A binder for this site on the OmpR/PhoB-type domain-containing protein from Bradyrhizobium had two kinds of chemistry to satisfy. The mostly helical surface offered exposed methionine and alanine side chains that suit nonpolar cover, right beside arginines and lysines that are costly to bury without polar partners.

Target sequence: MVVSTALPTQWRLTPKERDLFLSLLSNETVTKEMALLVLYGTEDRPEHSVAMFMSRVRAKTEAHGVTIETINRTGYRLVDRLVWAKTLKLDAVEH

Starting antibody Fv: VH: QITLKESGPTLVKPTQTLTLTCTVSGFSLTSYNVHWIRQPPGKALEWLGVIFDDGYTSYNAAFMSRLTITKDNSKNQVVLTMNNMDPVDTATYYCARSNLTSDAFDYWGQGTLVTVSS VL: DIQMTQSPSSLSASVGDRVTITCKASQDIEEGLAWYQQKPGKAPKLLIYDADNRATGVPDRFSGSGYGTDFTFTISSLQPEDIATYFCQQYDSGPLTFGQGTKLEIK

Predicted complex (target, then binder):
Amino acid sequence: MVVSTALPTQWRLTPKERDLFLSLLSNETVTKEMALLVLYGTEDRPEHSVAMFMSRVRAKTEAHGVTIETINRTGYRLVDRLVWAKTLKLDAVEH
Amino acid sequence: QITLKESGPTLVKPTQTLTLTCTVSGFSLTSYNVHWIRQPPGKALEWLGVIFDDGYTSYNAAFMSRLTITKDNSKNQVVLTMNNMDPVDTATYYCARSNLTSDAFDYWGQGTLVTVSS
Amino acid sequence: DIQMTQSPSSLSASVGDRVTITCKASQDIEEGLAWYQQKPGKAPKLLIYDADNRATGVPDRFSGSGYGTDFTFTISSLQPEDIATYFCQQYDSGPLTFGQGTKLEIK
């Protein structure tokens, strides 16, 4: 079940913000191109839209101990990614 | 109390460079993003650009060739520089802070009218 | 760029009336929309963000709804102090863009 991705409701992430955070959980590095595909399904949007969404996700999650690092020319990463993946119980969906 | 205030010249001649300073109080520029928006008389607002908490800048493509936004975190100042002013650039210029969780603008400066004429 | 089309461009209503203004985005913006009130000579004031959330201190007669491309702003019972221009803004994709506004007059 997609809801079993179990992101805390008190984070109040919008659907795009949730998808962006899930990509940070799933990948050691999320490049700007990957983020555009996650947000819009295409790379045909300005890269600064990624920066705006990442700023929103950071602001909503920082008080809960989440740290998202910007890797200047590359993209973004979630600090303690594997710990967060375990803590958040993101495995109830069967594939 | 959160405030933003624009300051700078109100009259600029064509081809000159406009420099506006947004002085903020009640919040840290290292924690919030600040935007510049303008409103030509009787027309819709136009977004010019943003400077992020970490200093990254992003500009509306329509203006990016002549627009620079900088800041000094310790002085609580965000500076807009716009080159090669033209009479069509006559507008009220605002600085605004985006809402922490969205890019809705929860606090605005009072605005400053900049007139570009000979 | 995402264009925001508001309607009507102006309207006149009586105190106590229900007022409805719409905003249509040229592309899907999900809930990434805000509504502002602007009185003459003043900076805009944020009323609604994320399509339906009232900003702090905004009276509950102001509300918003919508998702995707079609958005509605409502004043449930118009008050004399609500005379202003109202406009929407999208923040789903850069550049951030604004509707051209709806001028609201009493009477």

Every structure and binding verdict here came from prediction, not measurement. Binder residues are marked HC (heavy chain) or LC (light chain), and unmarked residues are the target's. Numbering is sequential along each chain.

## Mutant 1

HC Ser58 to Lys and LC Gly94 to Gln replaced a serine hydrogen-bonded to His48 and a glycine with a backbone hydrogen bond to Ser49. The predicted interface was likely worse than that of the parent sequence, meaning the best design so far. No reliable pose emerged, perhaps because the long side chains crowded the helix.

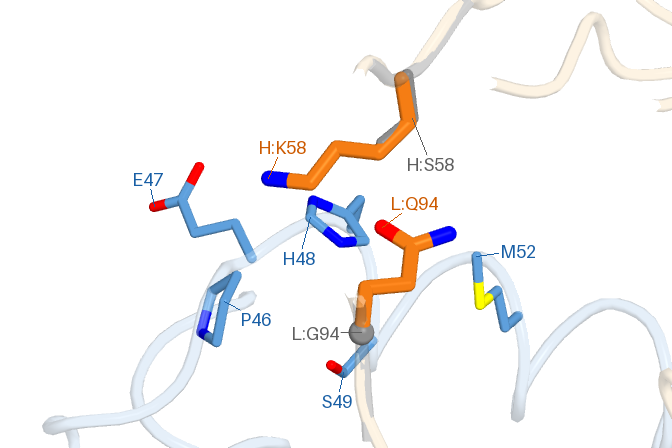
LC Gly94 to Gln and HC Ser58 to Lys, overlaid on the parent pose near His48 and Ser49, with old side chains gray, new ones orange and target residues blue. In every panel, a dashed line is a polar contact in that particular model; the text follows the consensus of the predictions, so the two can differ.

## Mutant 2

HC Asn33 to Ser, HC Ser58 to Lys and HC Leu100 to Ile changed the partners of Ser55, His48 and Ala59, respectively. Modelled binding deteriorated, and the placement was uncertain. Serine may have been too short to keep the asparagine's hydrogen bond, though the recurring lysine was also a suspect.

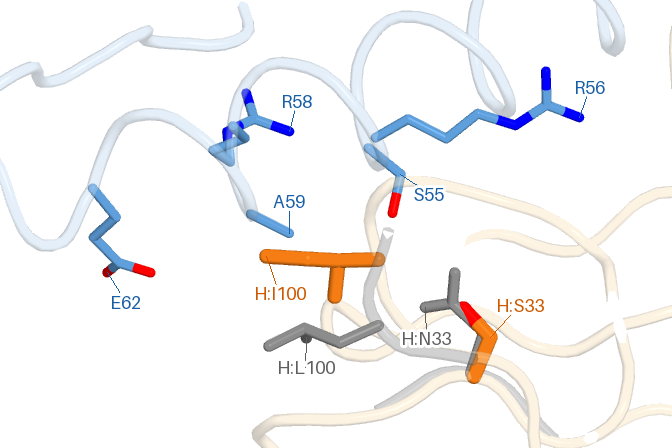
HC Leu100 to Ile and HC Asn33 to Ser, overlaid on the parent pose near Ser55 and Ala59.

## Mutant 3

HC Leu100 to Trp enlarged a residue resting on Ala59, while LC Tyr91 to Phe altered one with a backbone hydrogen bond to Arg56. Binding was expected to fall. Without a trustworthy pose, a poor fit for the bulky indole remained only a guess.

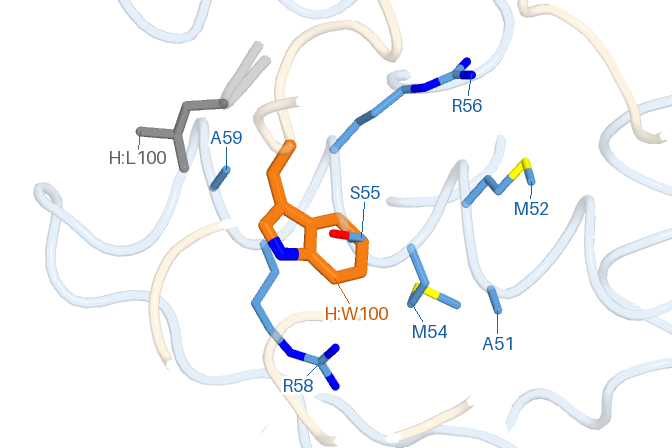
HC Leu100 to Trp, overlaid on the parent pose near Ser55, Arg56 and Ala59.

## Mutant 4

LC Gln27 to Tyr and LC Pro95 to Thr modified residues that only grazed Arg45 and His48, respectively. Predicted affinity fell, with no dependable pose. Such faint contacts did not explain the loss, although the proline may have held CDR-L3 in shape.

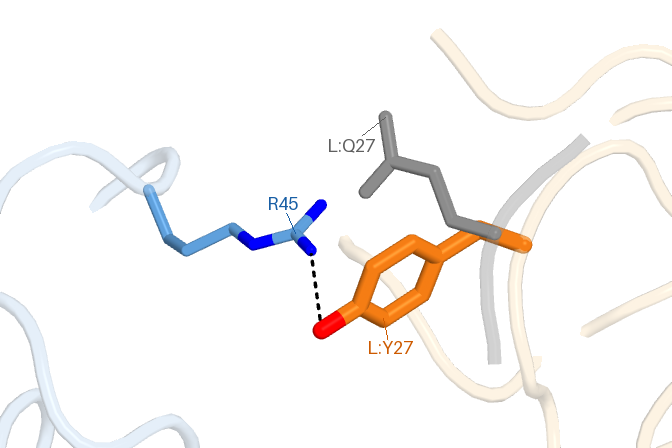
LC Gln27 to Tyr beside Arg45.

## Mutant 5

HC Phe52 to Tyr added a hydroxyl to a ring lying across Ala51, Met52 and Ser55. LC Asp92 to Tyr replaced a residue with a salt bridge to Lys16 and a backbone hydrogen bond to Tyr40. Grafting both onto the parent sequence loosened its predicted grip. The geometry was unresolved, but losing the charge pair was a plausible cause.

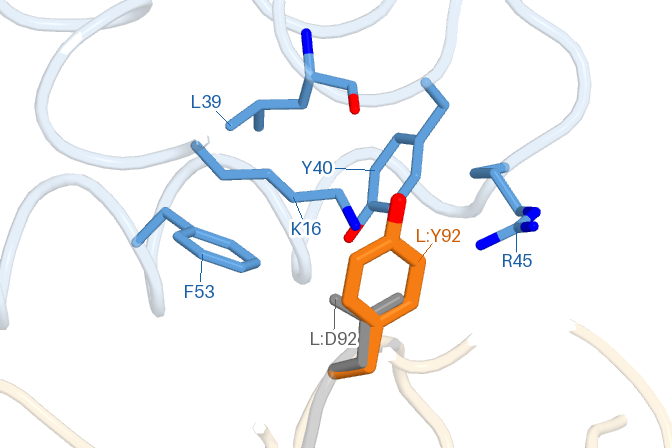
LC Asp92 to Tyr, overlaid on the parent pose near Lys16 and Tyr40.

## Mutant 6

HC Phe52 to Leu shrank the residue over Ala51, Met52 and Ser55. HC Asp103 to Glu and LC Tyr91 to Asn altered two partners of Arg56, one salt-bridged and one linked by a backbone hydrogen bond. Following these mutations, the Fv was predicted to bind less tightly. It found no convincing pose, possibly because the surroundings of Arg56 were disturbed twice.

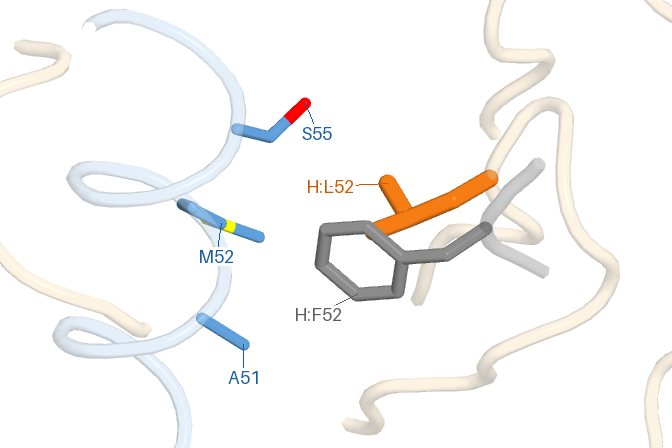
HC Phe52 to Leu beside Ala51, Met52 and Ser55.

## Mutant 7

HC Ser58 to Val removed the hydroxyl from a residue hydrogen-bonded to His48, and HC Ala104 to Ser changed one without a stable target contact. The computed interface was likely better, and both mutations were carried forward.

The valine lay against His48 without the hydrogen bond, and LC Asp92 gained packing with Lys16. A compact nonpolar group may have suited this spot because it costs less to strip of water, though neither mutation was tested alone.

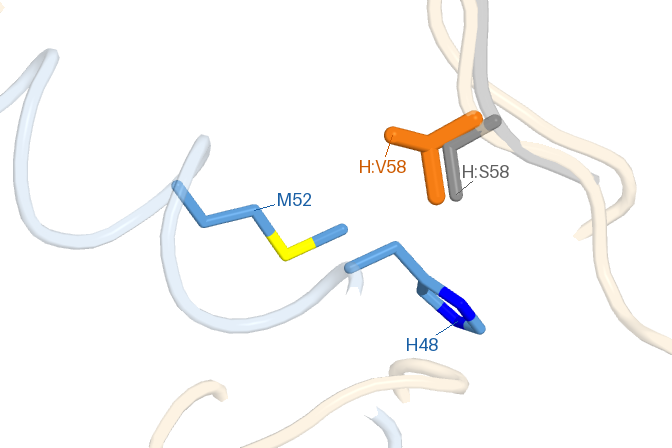
HC Ser58 to Val beside His48 and Met52.

## Mutant 8

HC Phe52 to Leu came with HC Leu100 to Pro and LC Gly94 to Ala. The phenylalanine had covered Ala51, Met52 and Ser55, the old leucine had brushed Ser55, Arg56 and Ala59, and the glycine had a backbone bond to Ser49. Modelled binding improved, and all three joined the parent sequence.

HC Leu52 kept only the Ala51 packing, while the other two retained their predecessors' contacts. HC Val50 and HC Val58 now met Met52, and HC Thr101 reached Ala59. Closer nonpolar packing may have outweighed losing the contact of HC Tyr56 with Arg73 and the salt bridge from LC Glu30 to Lys16.

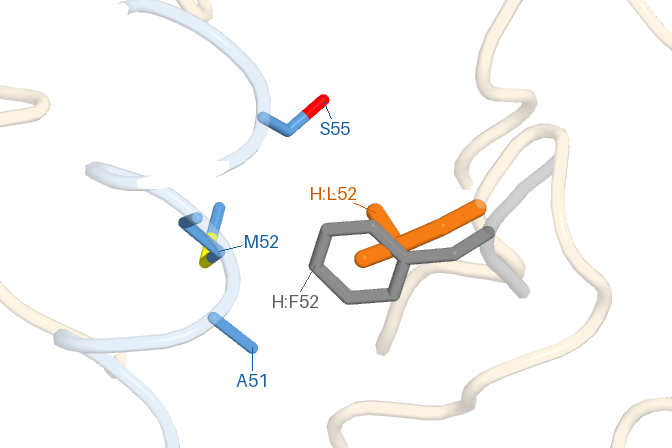
HC Phe52 to Leu against Ala51, Met52 and Ser55.

## Mutant 9

The mutations were HC Thr101 to Asp, HC Asp103 to Gly and LC Glu31 to Asp. The threonine had touched Ala59 and Lys60, the aspartate Met52 and Arg56, and the glutamate Thr14. Binding was expected to hold about level, so the parent sequence stayed.

Glycine gave up the Arg56 salt bridge, but HC Asp101 formed one with Arg12, plus a backbone bond to Lys60. One charge pair may have paid for the other.

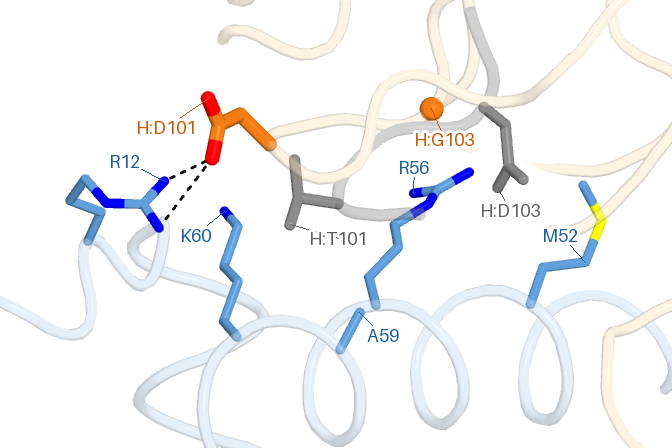
HC Thr101 to Asp and HC Asp103 to Gly near Arg12, Arg56 and Lys60.

## Mutant 10

HC Tyr56 to Asp, HC Asn99 to Val and LC Glu31 to Asn modified the binder next. The tyrosine had rested on Ala51 and the glutamate on Thr14, while HC Asn99 had no lasting contact. Predicted affinity rose, and all three were kept.

HC Asp56 only skimmed Lys32, Ala51 and Tyr76, LC Asn31 grazed Thr14, and HC Val99 made no stable contact. The benefit may have been indirect, since LC Glu30 gained a hydrogen bond to Thr14 and LC Ala94 settled against Ser49.

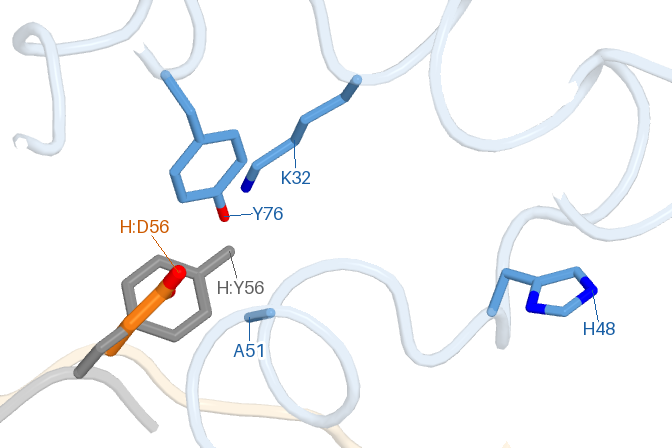
HC Tyr56 to Asp near Lys32, Ala51 and Tyr76.

## Mutant 11

HC Asn33 to Val, HC Val58 to Ala and LC Ala94 to Lys replaced the partners of Ser55, Met52 and Ser49, respectively. Adding them loosened the predicted grip greatly and left no credible pose. Each was a reasonable suspect: valine lacks a hydrogen-bonding side chain, alanine offers less surface, and lysine needs much more room.

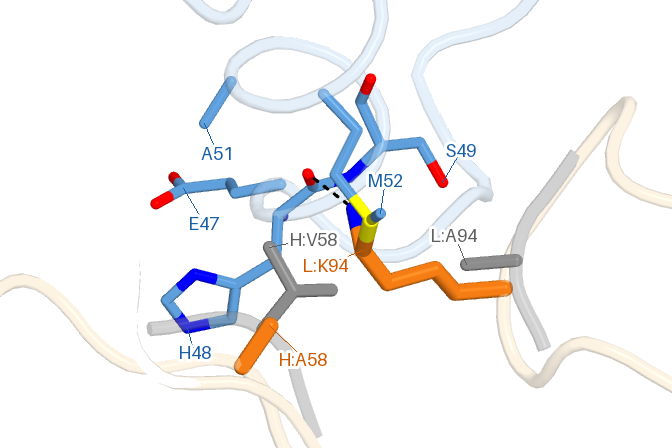
LC Ala94 to Lys and HC Val58 to Ala near Ser49 and Met52.

## Mutant 12

HC Asp103 to Glu and LC Leu96 to Ile changed two residues touching Met52, the first also salt-bridged to Arg56. After these conservative swaps, the Fv was expected to bind less tightly.

Both kept those contacts, while HC Val50 lost Met52 and HC Leu52 gained Ser55. The contacts gave no clear explanation, though the fit around the methionine may have been sensitive to shape.

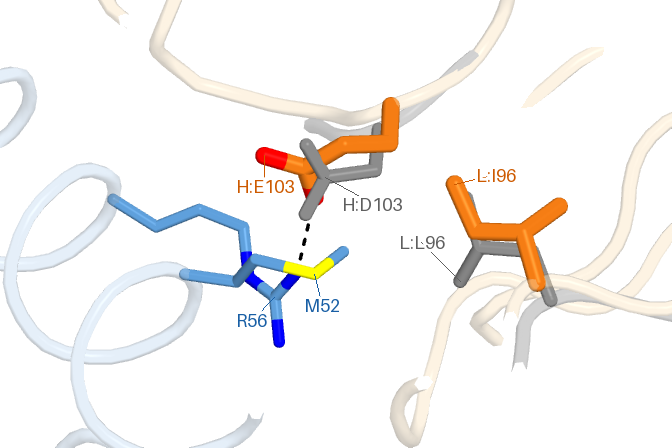
HC Asp103 to Glu and LC Leu96 to Ile beside Met52 and Arg56.

## Mutant 13

This mutant combined HC Asp56 to Phe, HC Thr101 to Gln and LC Asp92 to Tyr. The first position had been peripheral, the second touched Ala59 and Lys60, and the third held Lys16 and Tyr40. The predicted interface was far worse.

The phenylalanine reached Ala51 and the glutamine kept its packing, but LC Tyr92 switched to Phe53 and Arg56. HC Asn33 also lost its Ser55 bond. As in mutant 5, giving up the Lys16 salt bridge probably contributed.

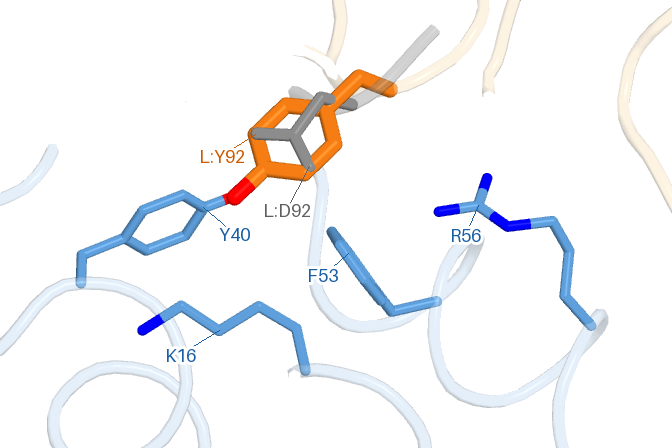
LC Asp92 to Tyr among Lys16, Tyr40, Phe53 and Arg56.

## Mutant 14

HC Asp56 to Ser changed that peripheral residue again, alongside HC Val58 to Ser at the Met52 contact and HC Thr101 to Asp at Ala59 and Lys60. Computed binding deteriorated.

The Arg12 salt bridge reappeared, but the Ala59 packing went, HC Ser58 hardly reached Met52, and HC Ser56 had no stable partner. The extra charge pair apparently could not offset those losses.

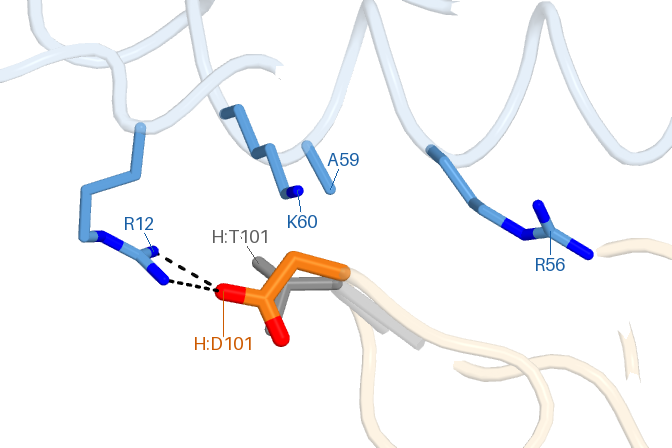
HC Thr101 to Asp near Arg12, Ala59 and Lys60.

## Mutant 15

HC Asp56 to Thr and HC Pro100 to Gly altered two glancing contacts, while HC Asp103 to Phe replaced the acid paired with Arg56. Binding was expected to fall sharply.

The ring lay against Met52 and Arg56 but offered no countercharge, and the Ser55 hydrogen bond disappeared. Unlike in mutant 9, no replacement salt bridge formed, which may explain the difference. Glycine could also have made CDR-H3 floppier.

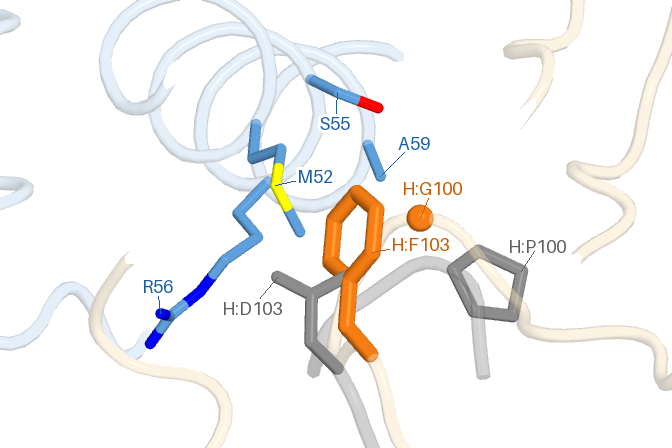
HC Asp103 to Phe and HC Pro100 to Gly near Met52, Arg56 and Ala59.

## Mutant 16

HC Val58 to Ser and LC Ala94 to Gly reverted residues packed against Met52 and Ser49, and HC Val99 to Asp added charge where there was no stable contact. Predicted affinity dropped steeply.

The serine touched His48 instead of Met52, the glycine kept only its backbone bond, and HC Asn33 released Ser55. Thinner packing was a likely factor, although the new acid may also have unsettled CDR-H3.

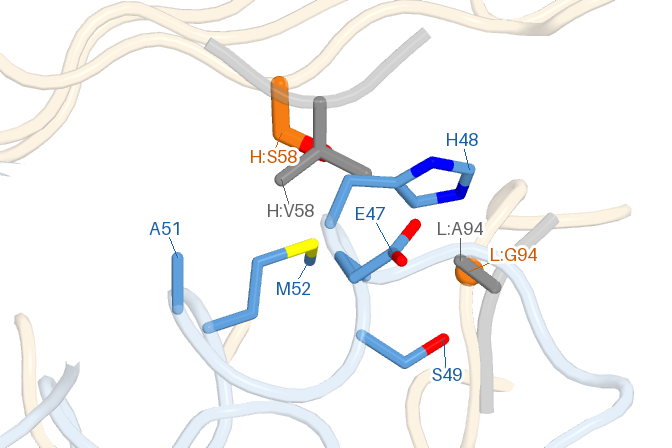
LC Ala94 to Gly and HC Val58 to Ser near His48, Ser49 and Met52.

## Mutant 17

HC His35 to Val and HC Val50 to Gly trimmed residues that had grazed and packed against Met52, respectively. HC Asp53 to Ser changed one with no persistent contact. Together they improved the modelled grip and became part of the parent sequence.

None of the new residues steadily touched the target, but HC Thr57 gained a backbone hydrogen bond to His48. Smaller side chains may have let CDR-H2 reseat, outweighing the lost Thr14 hydrogen bond and Ser49 packing.

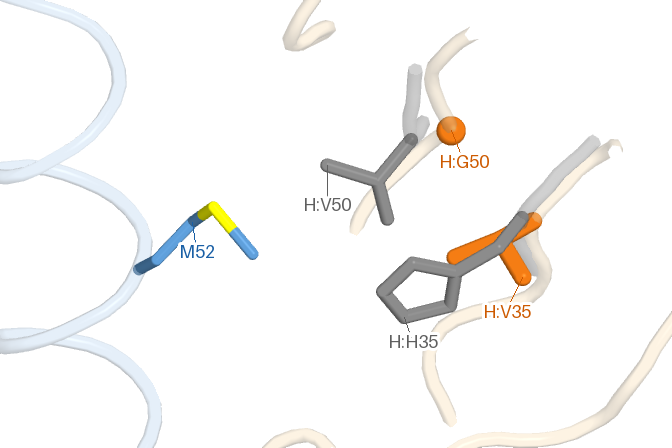
HC Val50 to Gly and HC His35 to Val beside Met52.

## Mutant 18

HC Pro100 to Gln and HC Ser102 to Asp changed residues that brushed Arg56, and LC Glu30 to Gln neutralized one lying against Pro15 and Lys16. Following these mutations, the Fv was predicted to bind far less tightly.

LC Gln30 kept only Lys16 and HC Val58 lost Met52, although LC Asp92 gained a salt bridge to Arg45. These modest shifts did not fully explain the drop; losing proline's rigidity or the charge near Lys16 may have mattered.

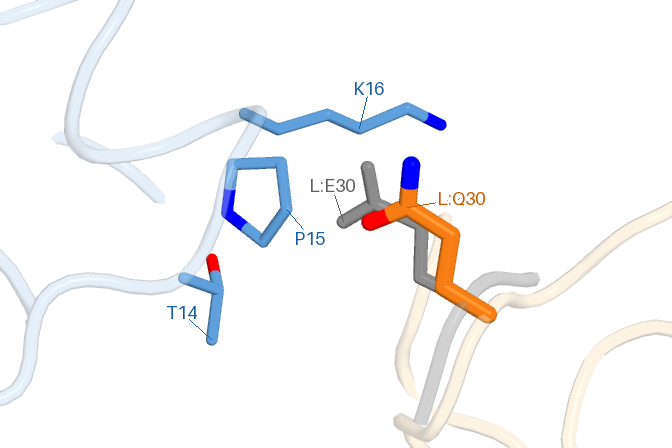
LC Glu30 to Gln beside Thr14, Pro15 and Lys16.

## What the predictions favored

Mutant 17 was the best overall, carrying the mutations of mutants 7, 8 and 10 as well as its own. Its predicted binding was far better than the starting design's, though confidence in the interface was only moderate.

Final sequence: VH: QITLKESGPTLVKPTQTLTLTCTVSGFSLTSYNVVWIRQPPGKALEWLGGILSDGDTVYNAAFMSRLTITKDNSKNQVVLTMNNMDPVDTATYYCARSVPTSDSFDYWGQGTLVTVSS VL: DIQMTQSPSSLSASVGDRVTITCKASQDIENGLAWYQQKPGKAPKLLIYDADNRATGVPDRFSGSGYGTDFTFTISSLQPEDIATYFCQQYDSAPLTFGQGTKLEIK

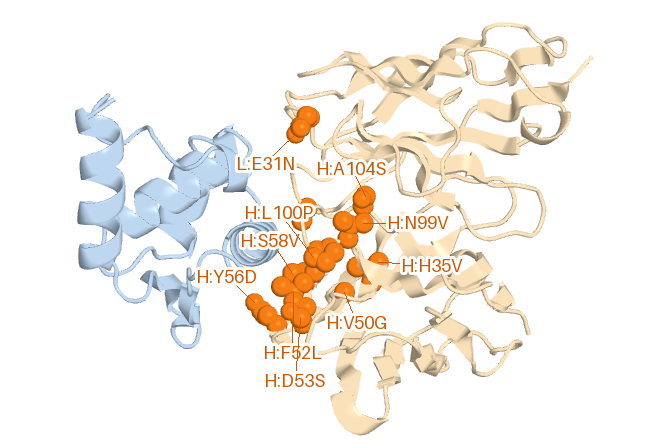
The final complex, with the target pale blue, the binder pale orange and side chains that differ from the start as orange spheres.

The predictions favored nonpolar cover for Ala51 and Met52, supplied by HC Trp47, HC Leu52, HC Val58 and LC Leu96. Around that patch they favored short acids, LC Asp92 for Lys16 and HC Asp103 for Arg56, and an amide at HC Asn33 for Ser55. HC Asp54 also paired with Arg58, HC Thr101 covered Ala59 and Lys60, and LC Glu30 lay against Pro15 and Lys16. Backbone hydrogen bonds tied HC Thr57 to His48, LC Tyr91 to Arg56 and the small LC Ala94 to Ser49.

They disfavored long side chains at LC 94, lysine or a residue smaller than valine at HC 58, aromatics in place of LC Asp92 or HC Asp103, and replacing HC Pro100. Because every mutant carried several mutations, these preferences remained inferences from combinations.